# Fitting a helical minibinder to an ASCH domain

How do you cover a patch of tryptophans and other greasy side chains while also satisfying the acidic residues around it? That is the problem at this site on an ASCH domain-containing protein from Limosilactobacillus.

Target sequence: MKALSLYPQNAAAVAWDEKLVEYRSWQTKYRGPVLICANARKTCGYLSGYGLCVMNLEGIYHFPDKTLGWRFSPFQTGKSYHIEPVPVKGRQRLFGVPDHLIQPVQWKRDGQTNDQEKHEWWANVYLPLIENR

Starting 73-residue binder: GLTKEEKILLKTMAHVRRVAAELKARGPDDEANRRAQAEFLRFHRFLAKFFQDPRVRRIYEDFLDEVERDFFA

Folding the sequences together gives this model.
């Protein structure tokens, strides 16, 4: 799967559906699933060095200042989803992560709402990883 | 016993207290640190929306207001 590294606070914002646009100076013809990874920069209060979720890249918006906005599908579309966090060594631009390492969270498929899923993912998955490191 | 959301609240509040103390200890009047504090509170105020019980949500929102006053003011 193609992957993208973000600063940990931005990766967290994407993983909670707060941030649907990522700003970059470069573009790609690729559209489809992208593993969102928090890079290795230690950022107080955020998980670093992990892939957190898969977001569907829908398009790239061209701003007047030549900044590019990478637009992701929100989780409610069903095209984007949380994963069991996977350790990832980030690389520049889009890089590859083996598909078998990317495991969707199972409880998402048991009829939970997106809000319940995010809340349980926070408490049972994301927060323990921060506090056990 | 505690409900699922009450357990989440307690774990989250303990975590937020630890991070707030660390951000405060990095020193006053540093623009990068003030930005980190603002981003951290914004994130947790957004997370508060995922509490389904409005009483638990209100407790957490009030807690975040206390953190802002006591750690980041």
């Amino acid at each position: 799967m193609k992957a993208l590294s973000l600063y940990p606070q931005n990766a967290a914002a994407v993983a909670w559906d707060e941030k649907l646009v990522e700003y970059r100076s470069w573009q790609t013809k690729y559209r489809g699933p992208v593993l969102i990874c928090a890079n290795a920069r230690k950022t107080c209060g955020y998980l670093s060095g992990y892939g957190l979720c898969v977001m569907n890249l829908e398009g790239i918006y061209h701003f007047p200042d030549k900044t590019l906005g990478w637009r992701f599908s929100p989780f409610q579309t069903g095209k984007s989803y949380h994963i069991e966090p996977v350790p990832v060594k980030g690389r520049q631009r889009l890089f590859g992560v083996p598909d078998h390492l990317i495991q969707p969270v199972q409880w998402k498929r048991d009829g939970q709402t997106n809000d319940q899923e995010k809340h349980e993912w926070w408490a049972n998955v994301y927060l323990p990883l921060i506090e056990n490191r | 016993g505690l409900t699922k959301e009450e357990k989440i609240l307690l774990k989250t509040m303990a975590h937020v207290r630890r991070v707030a103390a660390e951000l405060k200890a990095r020193g006053p009047d540093d623009e990068a640190n003030r930005r980190a504090q603002a981003e951290f509170l914004r994130f947790h105020r957004f997370l508060a929306k995922f509490f389904q019980d409005p009483r638990v949500r209100r407790i957490y929102e009030d807690f975040l207001d206390e953190v802002e006053r006591d750690f980041f003011a």

All structures and outcomes here are computed, not measured, and come from comparing predicted interfaces.

Binder helix 1 lays I8, T12 and H15 along the target's H119 to I130 stretch, then reaches target C44. Helix 2 gathers F43, F46, L47 and F50 around target W16. Substitutions are always in the binder, and each mutant is built on and compared with the current lead, the best design so far.

## 1. What does H15R/R26I/F46K do?

Result: Predicted affinity decreases sharply.

In the lead, H15 touches target W122, L127 and I130, F46 lies on target W16, D17 and E18, and R26 grazes target C44. The mutant cannot be placed reliably, so its contacts offer no explanation.

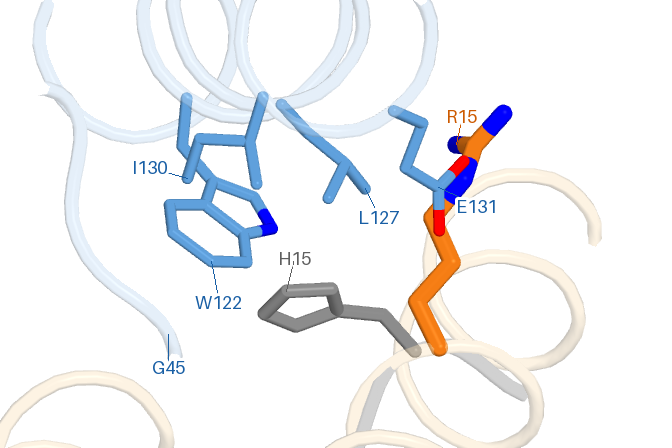
H15R, overlaid on the lead's pose, with the old side chain gray, the new one orange and target G45, W122, L127, I130 and E131 blue. Throughout, dashed lines are the polar contacts of just the one model drawn; the text counts only contacts that most of the models share.

## 2. How does E22F fare?

Result: It is predicted to be neutral, and the lead stays.

The ring rests against target C44 as the glutamate did, while its helix 1 neighbour L23 loses that contact.

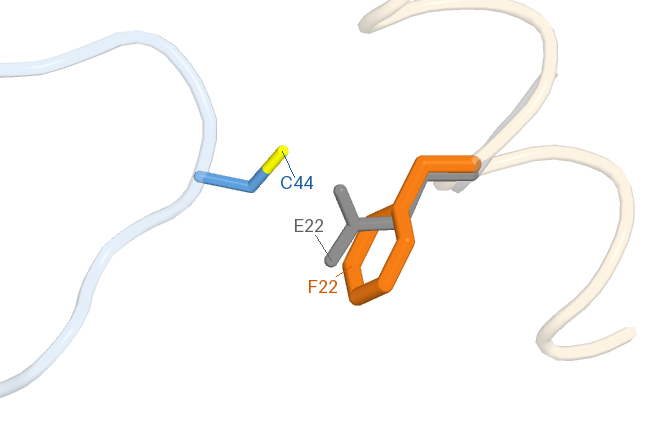
E22F beside target C44.

## 3. What comes of L47V/F51Y?

Result: The modelled interaction gets stronger, making this the current lead.

The shorter V47 keeps target W16 but loses W122, and Y51, in the loop after helix 2, stays on target H119. Binder H15 trades target W122 for G45 and a hydrogen bond to E131. Either substitution could be responsible.

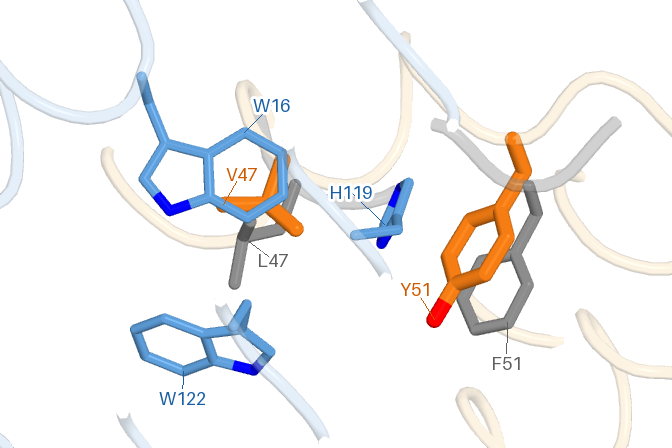
L47V/F51Y with target W16, H119 and W122.

## 4. What about L23F/F46L?

Result: The pair is predicted to diminish binding greatly.

Position 23 still meets target C44, but position 46 lets go of target W16, keeping only E18. Losing the tryptophan contact may matter, though the bulkier F23 could also contribute.

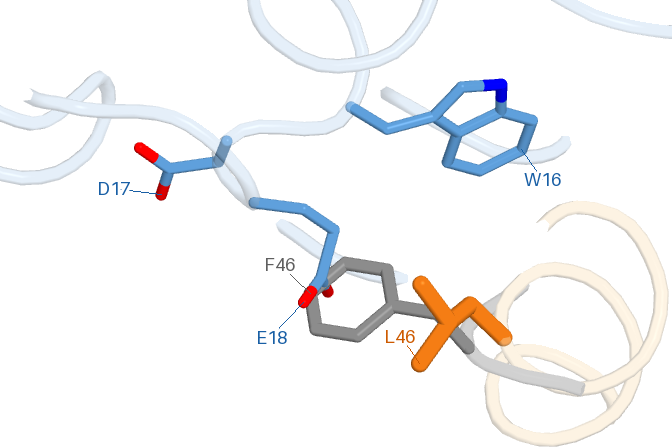
F46L near target W16, D17 and E18.

## 5. Where does I8L/F40L/F50V land?

Result: The modelled interaction gets much weaker.

L8 loses target E120, L40 only brushes target Y46, and V50 no longer reaches target K118. Binder H15 also loses its hydrogen bond to target E131. Thinner packing in several places is a plausible cause.

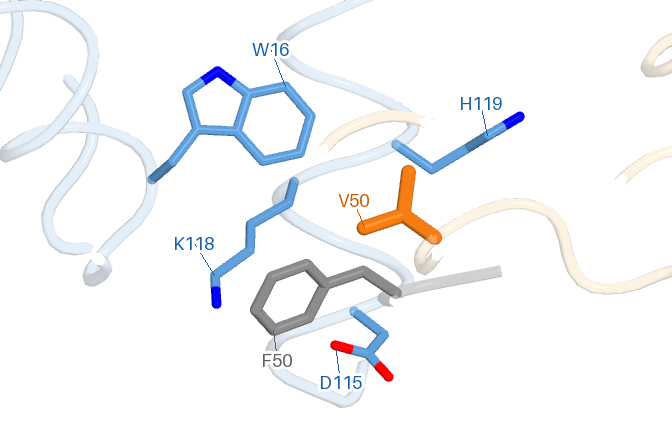
F50V among target W16, D115, K118 and H119.

## 6. What happens with H44Q/F50M?

Result: Predicted affinity decreases.

On helix 2, Q44 keeps target W122, while the flexible M50 loses target D115. Binder V47 leaves target W16, and H15 swaps target E131 for W122. The two substitutions' effects cannot be separated.

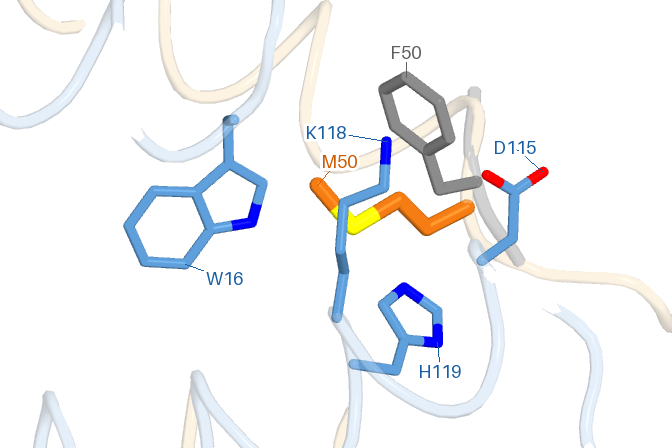
F50M with target W16, D115, K118 and H119.

## 7. How does H15F/F40Q compare?

Result: It is predicted to be deleterious.

Q40 adds hydrogen bonds to target Y46 and the G45 backbone. F15 gains target W122 but lacks the ring nitrogens to bond with target E131. New hydrogen bonds need not pay off, since polar groups must shed water to form them.

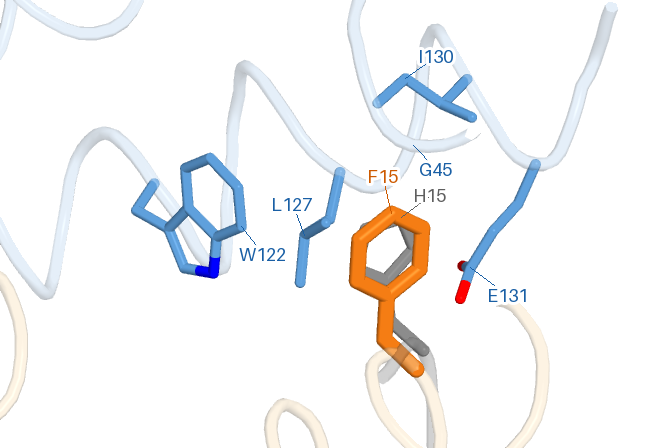
H15F beside target G45, W122, L127, I130 and E131.

## 8. What follows from R18Y/R26F/F50Y?

Result: Predicted affinity falls steeply.

Tyrosine cannot reproduce R18's salt bridge to target E131, and Y50 adds a hydroxyl to a ring that sat among target W16, D115, K118 and H119. R26 only skimmed target C44. Without a dependable pose, any cause is conjecture.

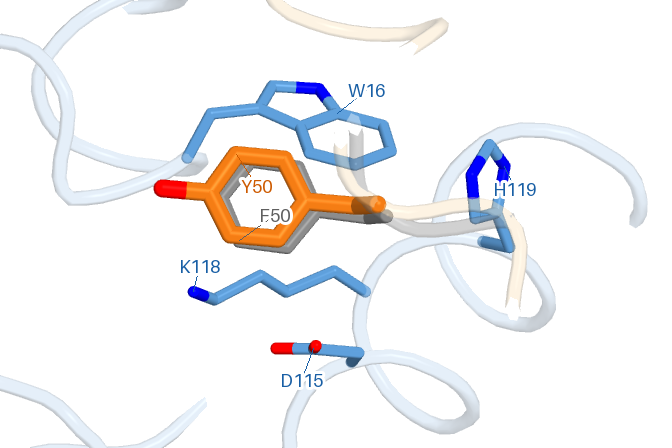
F50Y, overlaid on the lead's pose, with target W16, D115, K118 and H119.

## 9. What is the effect of E39Q/V47L?

Result: The modelled interaction is about as strong as before, so the lead is kept.

Position 39, on helix 2, touches target Q9 either way. Restoring leucine recovers contact with target W122, without a net benefit in this pairing.

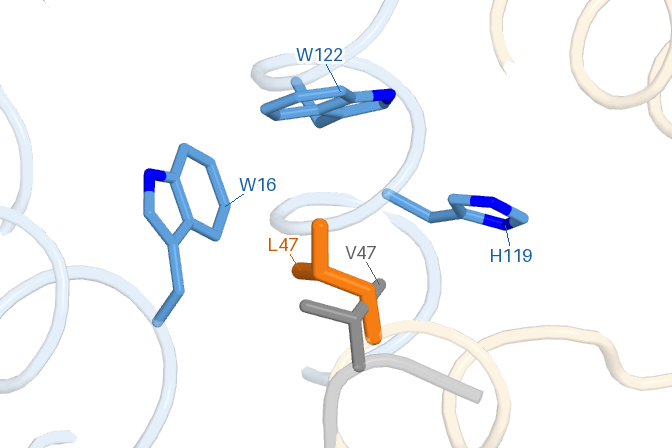
V47L near target W16, H119 and W122.

## 10. How does Q37L/F46H/V47L turn out?

Result: The trio is predicted to boost binding and becomes the current lead.

Where F46 simply leaned on target W16 and E18, H46 hydrogen-bonds to their backbones, suggesting that a polar ring suits this edge. L47 regains target W122, and position 37 has no lasting target contact before or after. No single substitution can claim the gain.

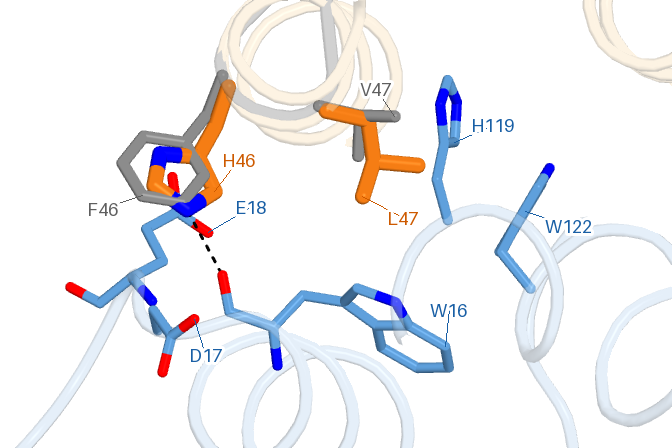
F46H/V47L with target W16, D17, E18, H119 and W122.

## 11. What does E5D/F50M/E61L do?

Result: Predicted affinity hardly moves, and the lead stands.

D5 just reaches target Q116, and position 61, on helix 3, stays off the interface. M50 retains all of phenylalanine's partners, including the target D115 lost in mutant 6, so tolerance of methionine may depend on context.

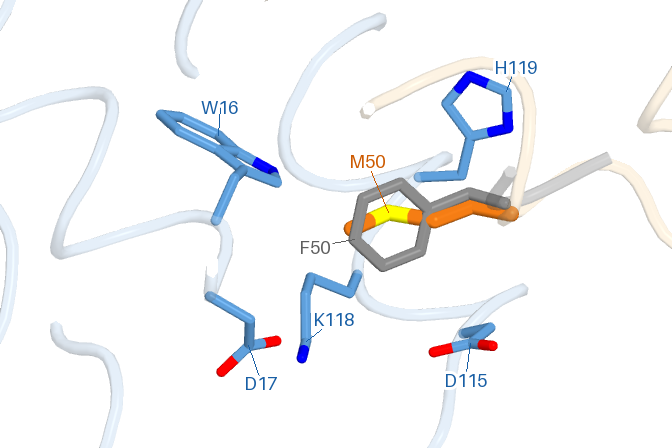
F50M among target W16, D17, D115, K118 and H119.

## 12. What about H44L?

Result: Predicted affinity increases, giving a new lead.

Surprisingly, leucine makes less contact with target W122 than histidine did. The benefit may be indirect: binder K49 gains a salt bridge to target D17, H15 hydrogen-bonds to the target G45 backbone, and F50 makes a backbone hydrogen bond with target H119.

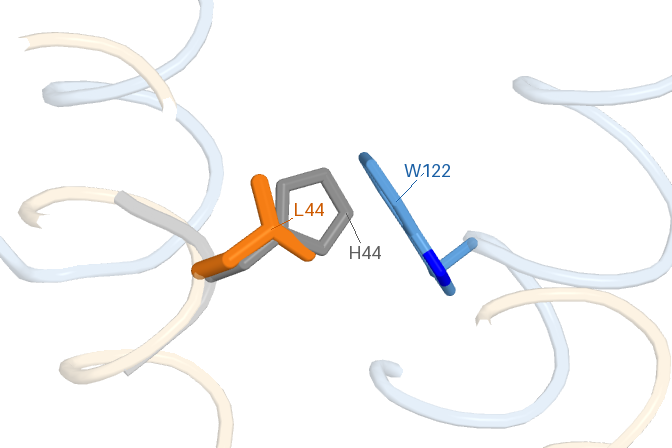
H44L beside target W122.

## 13. How does E22R/F40I fare?

Result: This mutant is predicted to be strongly deleterious.

It reverses a charge beside target C44 and removes the ring covering target G45 and Y46. No trustworthy pose emerges to show which matters.

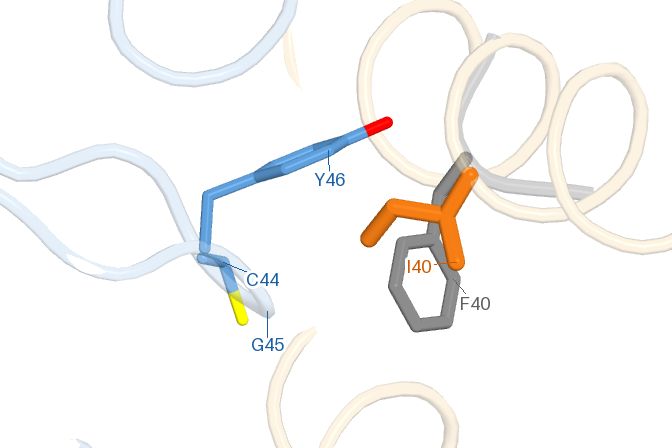
F40I, overlaid on the lead's pose, with target C44, G45 and Y46.

## 14. What comes of I8R/K49N?

Result: The modelled interaction becomes far weaker.

R8 keeps target H119 and A123 and forms a salt bridge with target E120, but binder K4 loses its own bridge there. N49 gives up the bridge to target D17, and binder R42 parts from target E18. The new charge pair apparently cannot repay these losses.

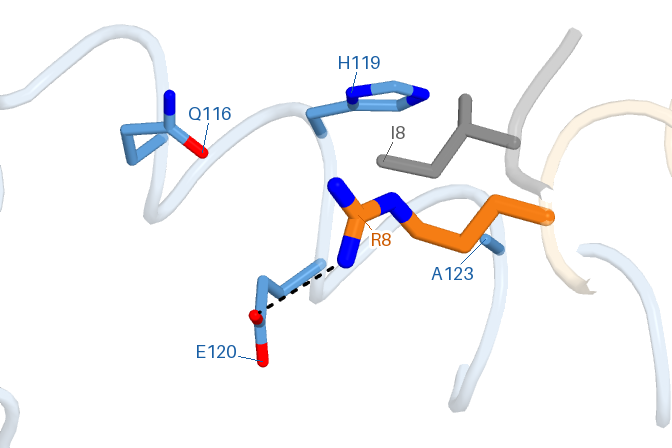
I8R near target Q116, H119, E120 and A123.

## 15. Where does I8L/L23E/L47R land?

Result: It is predicted to diminish binding severely.

L8 keeps isoleucine's partners. E23 stays on target C44, but binder V19 and E22 lose it, and R47 trades target W122 for E18. Putting charges at two hydrophobic positions is a likely cost.

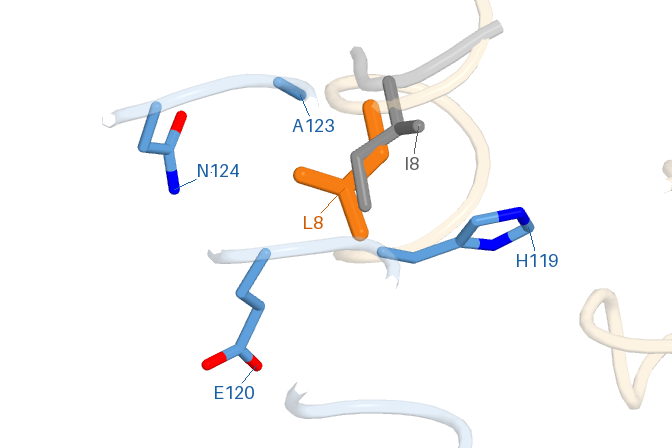
I8L with target H119, E120, A123 and N124.

## 16. What happens with Y51R?

Result: Predicted affinity decreases by a wide margin.

Tyrosine rested on target H119, whereas arginine finds no stable partner. The disturbance seems to spread along helix 2: H46 loses its hydrogen bond to target E18, K49 its bridge to target D17, and F50 its contact with target K118.

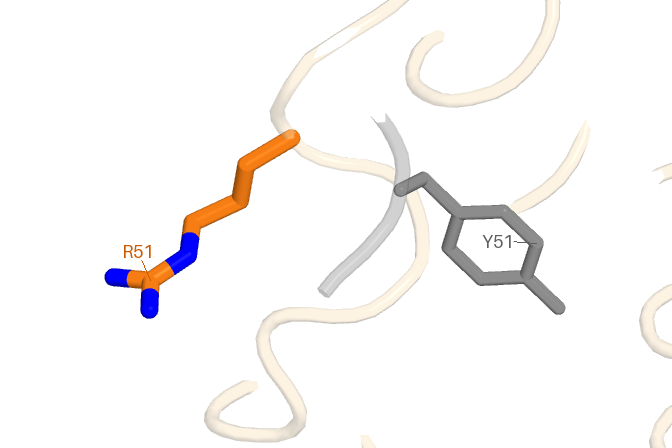
Y51R, with the old binder overlaid on the new pose and no target residue near enough to draw.

## What this target wants

The best design is mutant 12, which carries Q37L/H44L/F46H/F51Y relative to the start. Its interface is confidently modelled, and its predicted binding is far stronger than the starting design's.

Final sequence: GLTKEEKILLKTMAHVRRVAAELKARGPDDEANRRALAEFLRFLRHLAKFYQDPRVRRIYEDFLDEVERDFFA

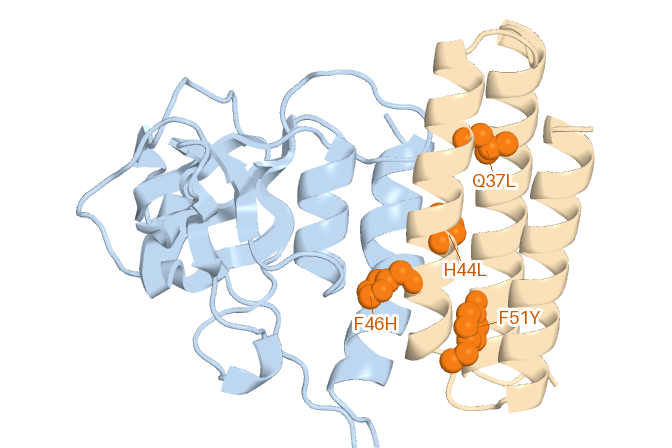
The final complex, with the target pale blue, the binder pale orange and side chains that differ from the start as orange spheres.

The predictions favor a hydrophobic centre, with binder F43 and L47 against target W16 and W122, F50 between target W16 and H119, and an aromatic residue at 51 on target H119. Position 47 also accepts valine, and 50 sometimes methionine. Nonpolar I8 covers target H119 and A123, while V19, L23 and F40 cover the target's C44 to Y46 loop. Leucine is preferred to histidine at 44.

Around that centre, they favor matched polar groups: histidines at 15 and 46 bonding to the target backbone, and binder K4, R18, R42 and K49 pairing with target E120, E131, E18 and D17, respectively.

The clearest thing to avoid is arginine at 51. The predictions also disfavor mutants with charges at 8, 23 or 47, or with small aliphatic side chains replacing the rings at 40, 46 or 50, although each of those changes is seen only alongside others.